Designing a minibinder against a DjlA N-terminal domain protein

The binder covered a mostly helical surface of the co-chaperone DjlA N-terminal domain-containing protein from Bacteroidota, where leucines, isoleucines and a glycine lay among charged side chains. Every structure here was predicted, and every judgment of binding was computed from those models rather than measured.

Target sequence: MNSKQLNIKFYQNVAKVFYAMAYVDNEIRETEIRALKNIVKEEWVLLDETEDDFHTDGAYQIEVVFDWLQSKDANAKISYKEFTEYYEDHPYFFTNSIKELILKTAEKIASAFAGKNKSELIFLGNLSILFRKEMGLV

Starting binder, with 83 residues and two helices facing the target: RRRRRRRSSESKKKKREEYEKKIQKIYNKFVDLLEKVQKREEDDDDDDDDDDKEEDDKLFKKAFKYLEELIKLYELFLRATDQ

Predicted structure:
């Protein structure tokens, strides 16, 4: 499997967990969308330094798929399940650095709306448990 | 002029083990708090609303603080171990 195809499918599937995080309260807010766009520009773009046409477009697939899922009012639980299936099928692509960045991004989305709530905590907690179970640290 | 950091295999392994211990401790505390938050959400049909809400808010904020610390420890661990 080559890195170009991995980058596209990887980013597309990562977008699904961020969509599910943002939709956890049955409403996606502008501040959450803005927080996602900021961290994609600041951190996710750097992951795809090996592609000329692709430097800014590969990581931006996160935003494209997020917008697509929002436009069709996709089911958040299905989106999360699709992410976890991709994650479990591709363990070598989810390095500790990638897991940390996913958690950081999800936490930034959760914090973008005024006041943290229980649904956001539970989502982030379950994601942390998923990643901890699969980390090479244990 | 920048001095090169001296490092051995044993020093790096020891640092990794220290971070893993810290991460595991914070993770265990977070999971315990998360379970309490989830249990209170399921049992939220009692009469004592105002006092229960304030204690639930404190528990919930504490759980978020541990989660934020856990994420920070992951970042520090990766930086300290060159991962």

Each step modified the running best, and its substitutions were carried forward only if predicted binding improved.

Step 1 made Y74M and E75I in the binder's second helix, where Y74 rested on target L103 and E75 lay near the like-charged target E100. Predicted binding was reduced. The variant could not be placed reliably, so no contacts explained the loss.

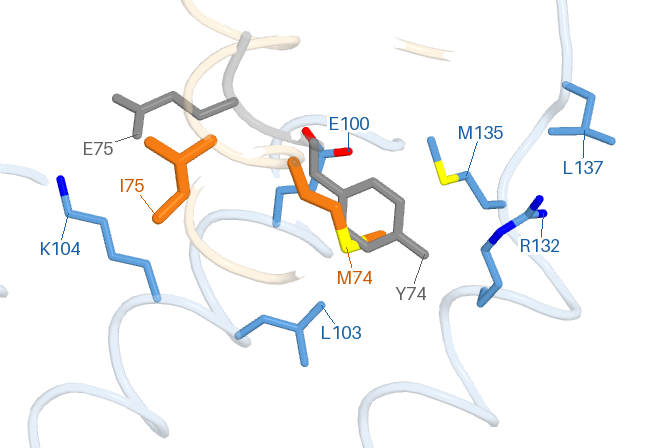
Y74M and E75I, with old side chains in gray, new ones in orange, and target residues including E100, L103 and R132 in blue. Throughout, dashed lines are the polar contacts of just the one model drawn; the text follows the consensus of the predictions, so the two can differ.

Step 2 combined I23V and Q38K in the first helix with L78W in the second. I23 had grazed target R132 and L137, Q38 had touched target I122, and L78 had met target N96, S97 and E100. Predicted binding improved, giving a new running best. V23 packed against target R132, while K38 added a hydrogen bond to target N126. W78 hydrogen-bonded to target N96 and spread across K99, E100, L103 and M135, and binder Y74 gained a hydrogen bond to the backbone of target S128. Broader packing and new polar contacts probably helped, though no single substitution could be credited.

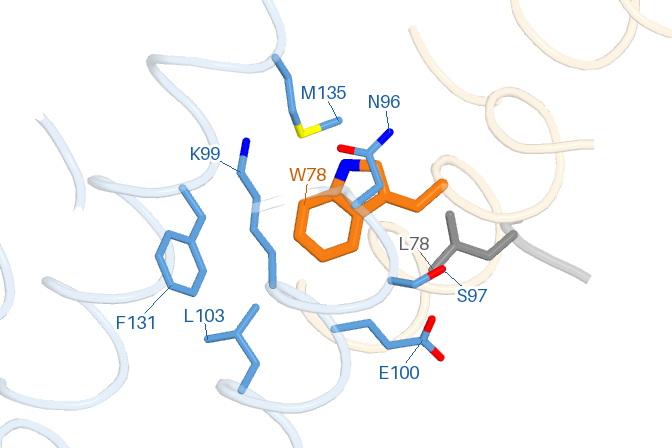
L78W among target N96, K99, E100, L103 and M135.

Step 3 tried L34I and L67I, one on each helix. L34 had covered target I122 and G125, and L67 target L121 and L124. The variant was predicted to bind far worse and had no dependable placement. Isoleucine branches next to the backbone, which may have spoiled the fit at either site.

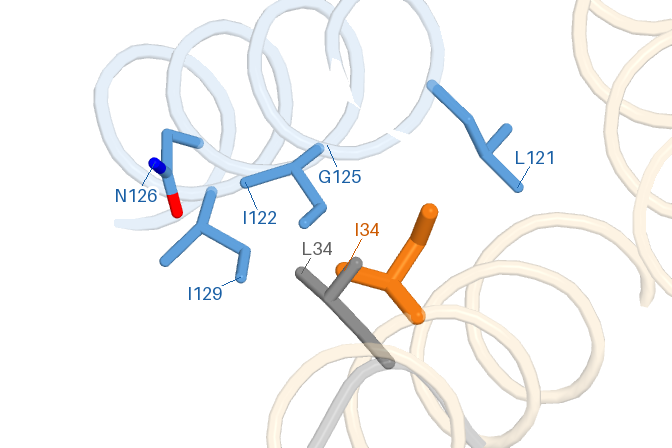
L34I beside target L121, I122 and G125.

Step 4 made F60L, W78Q and D82N along the second helix. F60 had contacted target N117, K118 and L121, while W78 and D82 shared target N96. Predicted binding was essentially unchanged. L60 kept the same partners, suggesting that an aromatic ring was unnecessary there. Q78 and N82 made little contact, perhaps offset by gains such as a salt bridge from binder D56 to target K118.

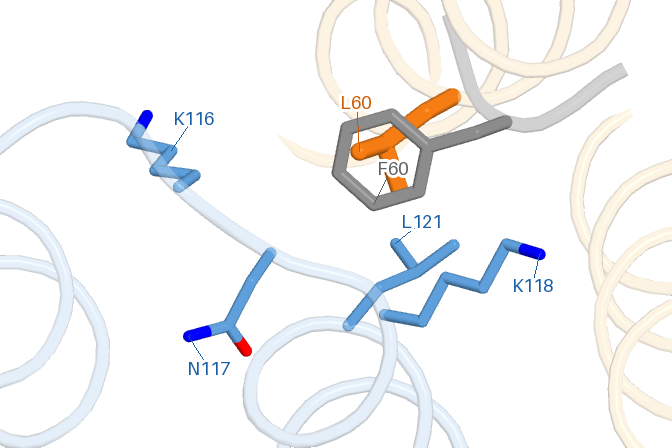
F60L beside target N117, K118 and L121.

Step 5 introduced L67M and Y74R. L67 had lain on target L121 and L124, and Y74 on target L103, S128, R132 and M135. The pair was expected to hurt binding. M67 retained only target L124, and R74 formed a salt bridge with target E100, which apparently did not repay the lost packing.

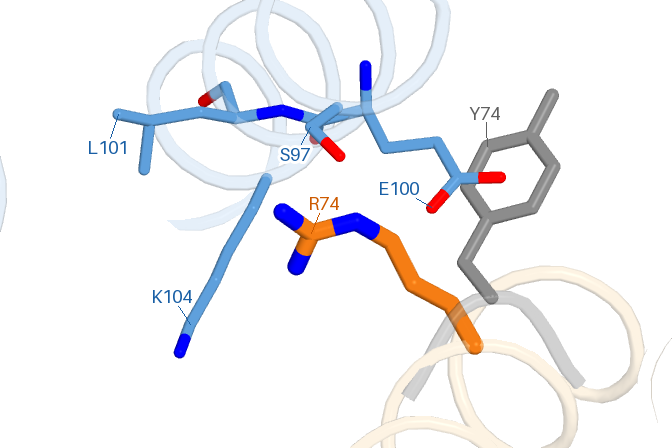
Y74R near target S97, E100 and K104, with the old binder laid onto the new pose.

Step 6 paired Q24W in the first helix with R79L in the second. Q24 had hydrogen-bonded to target R132, while R79 only brushed target E100. Predicted binding fell sharply, leaving the arrangement uncertain. Replacing a polar partner of the arginine with a bulky ring was one possible cause.

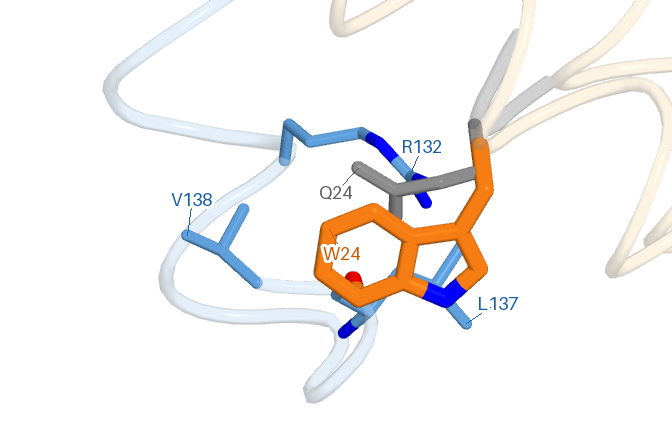
Q24W near target R132, L137 and V138.

Step 7 made V37G and W78M. V37, in the first helix, had touched target K118, L121 and I122, and W78 had covered the patch around target L103. The variant was predicted to bind much worse, with no trustworthy model of the complex. Glycine removes a side chain and tends to destabilize helices, making it a plausible but unproven cause.

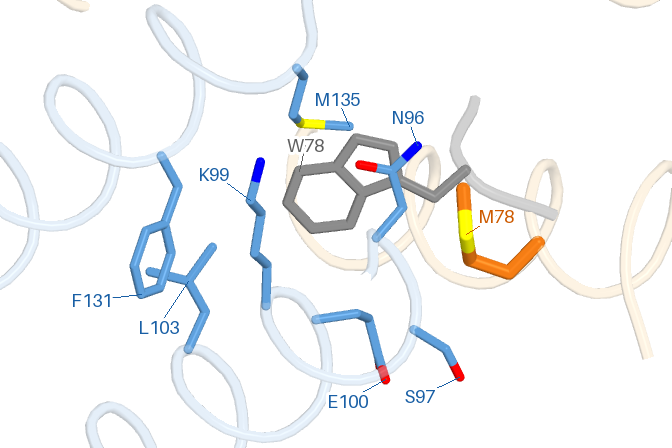
W78M among target N96, E100, L103 and M135.

Step 8 paired W78M with L70Y, at a second-helix leucine that had scarcely reached target S128. Predicted binding stayed about level. Y70 packed against that serine, while M78 touched only target E100. This tolerance pointed toward V37G as the main problem in step 7, although Y70 might have compensated here.

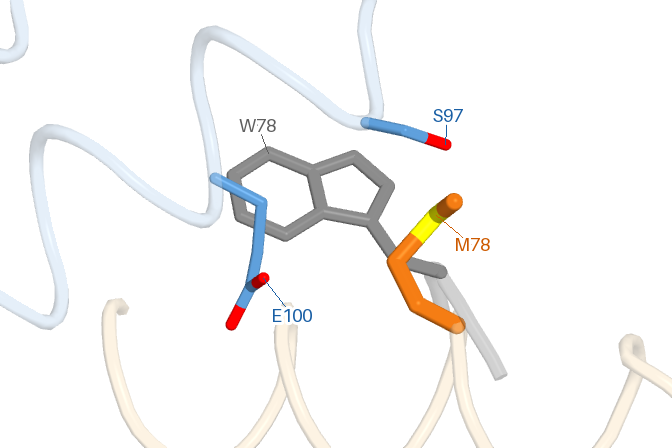
W78M near target S97 and E100, with the old binder laid onto the new pose.

Step 9 placed Y27K and K38Y in the first helix. Y27 had rested on target I129 and R132, and K38 had engaged target I122 and N126. Predicted binding was greatly reduced, and no clear binding mode emerged. Lysine may have been repelled by target R132, or tyrosine may have fitted poorly at position 38.

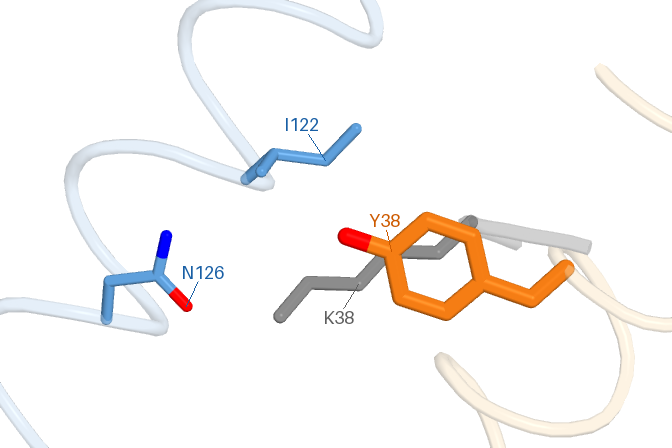
K38Y near target I122 and N126, with the variant laid onto the earlier design's pose.

Step 10 combined L34E and R79L, replacing the leucine over target I122 and G125 and the arginine beside target E100. These substitutions were expected to hurt binding badly. The binder's position was unresolved, but burying a carboxylate against a nonpolar surface would likely be costly.

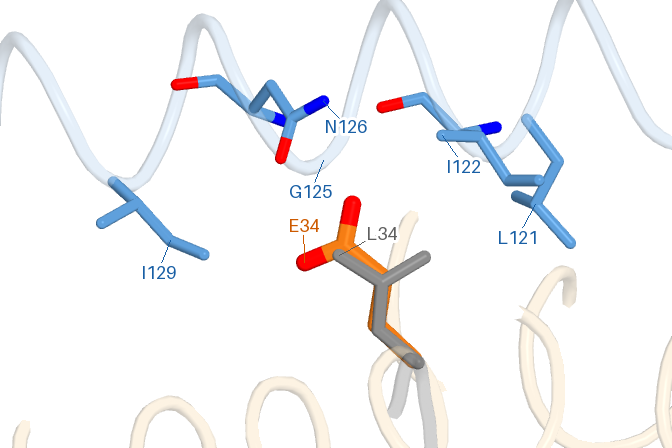
L34E facing target L121, I122 and G125.

Step 11 tried F30Y and L67F, on opposite helices. Both old residues had touched target L121, with F30 also on target G125 and L67 on target L124. Predicted binding dropped steeply, without a reliable complex. Both replacements added bulk, for which this patch may have had little room.

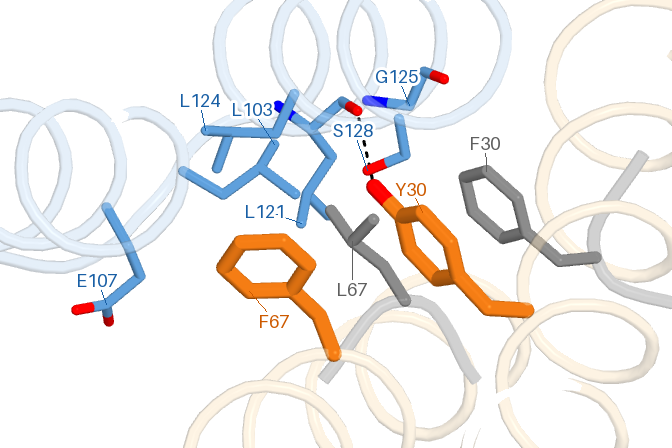
F30Y and L67F around target L121, L124 and G125.

Step 12 made D56L, F60N and E75D in the second helix. D56 had no consistent partner, F60 had met target N117, K118 and L121, and E75 had adjoined target E100. The variant was predicted to bind far worse and could not be positioned with confidence. Since leucine had been tolerated at position 60, lost hydrophobicity there was a reasonable suspect.

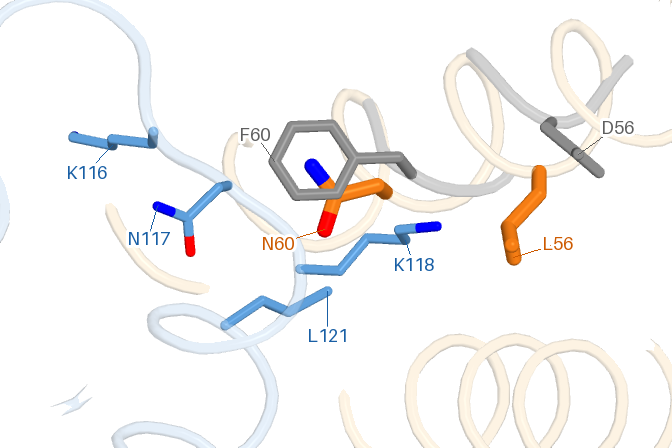
F60N and D56L near target K116, N117, K118 and L121.

Step 13 introduced L34T, at the contact with target I122 and G125, and E75R, beside target E100. Predicted binding was much reduced, and the interface was undefined. Threonine was perhaps too short and polar to replace leucine, though the arginine's effect could not be separated.

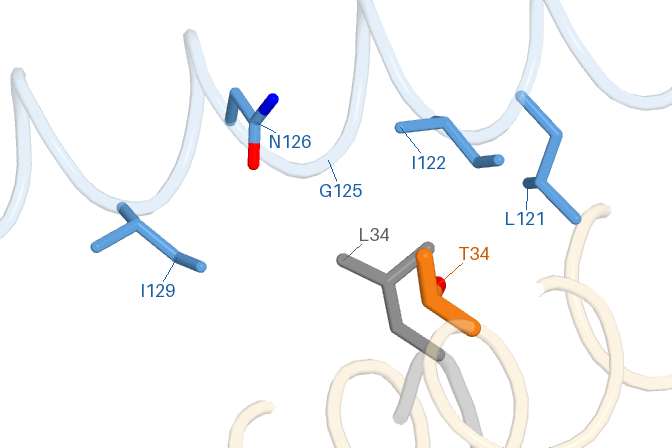
L34T facing target L121, I122 and G125.

Step 14 combined V23K, Y74L and F77T. V23 had touched target R132, F77 target M135, and Y74 both of these along with target L103 and S128. A large loss of binding was predicted, with no settled placement. Smaller side chains may have uncovered the methionine while lysine brought positive charge toward the arginine.

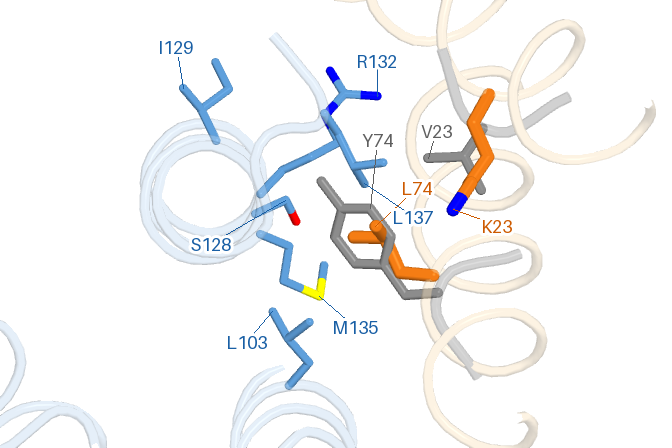
Y74L and V23K near target S128, R132 and M135.

Step 15 made V23I, F64S and E68F. V23 had contacted target R132; on the second helix, F64 had met target K116 and L121, and E68 had formed a salt bridge with that lysine. Predicted binding hardly moved. I23 kept its partner, S64 only skimmed target L121, and F68 reached target F113, so new packing may have balanced the losses.

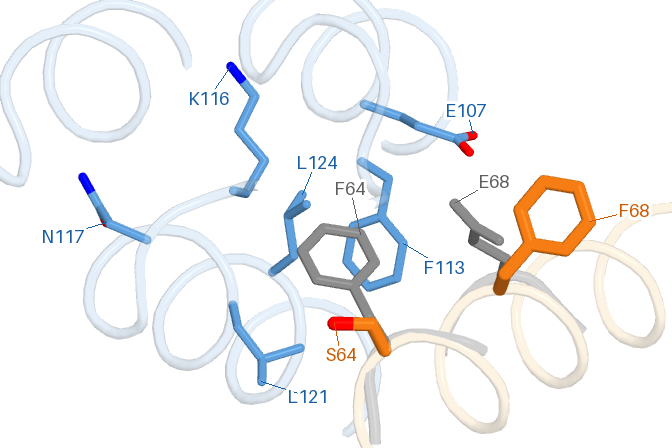
F64S and E68F near target F113, K116 and L121.

Step 16 paired S8N, at a first-helix site without steady target contact, with Y74M. Y74 had packed among target L103, S128, R132 and M135 and hydrogen-bonded to the serine's backbone. The variant was predicted to bind better and became the running best. M74 gave up the hydrogen bond and target L103 but reached target F131, and binder I71 regained a contact with target E107 lost in step 2. As N8 had no steady partner either, the flexible, nonpolar methionine was the likelier contributor, at least in this background.

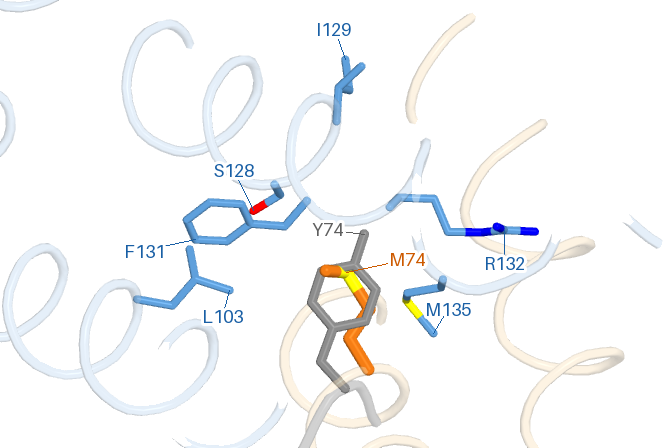
Y74M among target S128, F131, R132 and M135.

Step 17 made E20L and E75I. E20, in the first helix, had lightly touched target G136, L137 and V138, while E75 lay close to the acidic target E100 and E107. Predicted binding improved, and both substitutions were kept. L20 settled on target M135 and G136, and I75 stayed against target E100, suggesting added packing and relief of charge repulsion. Y74M and E75I had together reduced predicted binding in step 1, so their effect appeared to depend on the surrounding sequence, in a way the contacts did not explain.

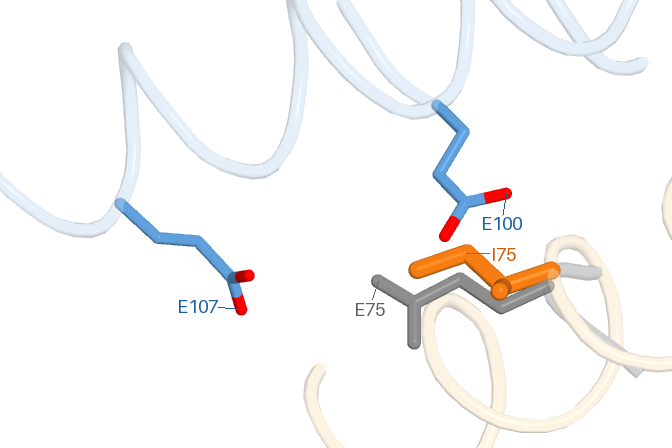
E75I near target E100 and E107.

The overall best design came from step 17 and carried S8N, E20L, I23V, Q38K, Y74M, E75I and L78W. It was predicted to bind far better than the start, with a confidently modelled interface.

Final sequence: RRRRRRRNSESKKKKREEYLKKVQKIYNKFVDLLEKVKKREEDDDDDDDDDDKEEDDKLFKKAFKYLEELIKLMILFWRATDQ

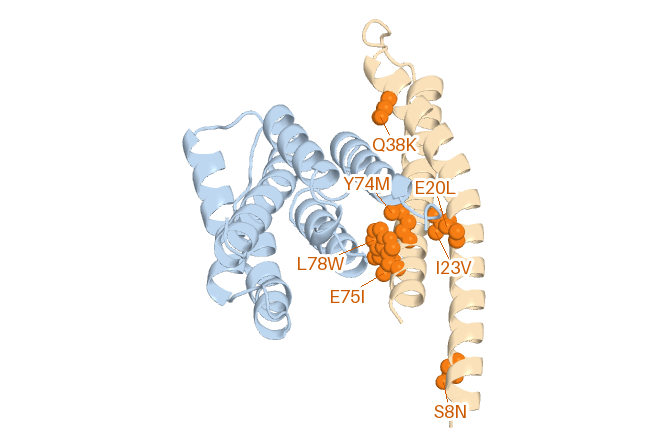
The whole final complex, with the target pale blue, the binder pale orange, and side chains that differ from the start as orange spheres.

The predictions favored a closely fitted hydrophobic center, with binder F30, L34, V37 and L67 over target L121, I122, L124 and G125, and phenylalanine or leucine alongside at position 60. Around it, they favored keeping binder Y27 on target I129 and R132, glutamine at 24, and K38 within hydrogen-bonding reach of target N126. In the improved background, they preferred nonpolar binder L20 and M74 near target M135, and uncharged I75 beside target E100. Tryptophan at 78 gave the broadest contact there, although smaller residues were tolerated in some combinations.

The changes to avoid, inferred from substitutions made in groups, were charge, polarity, altered branching or extra bulk in the hydrophobic center, glycine at binder position 37, and lysines facing target R132.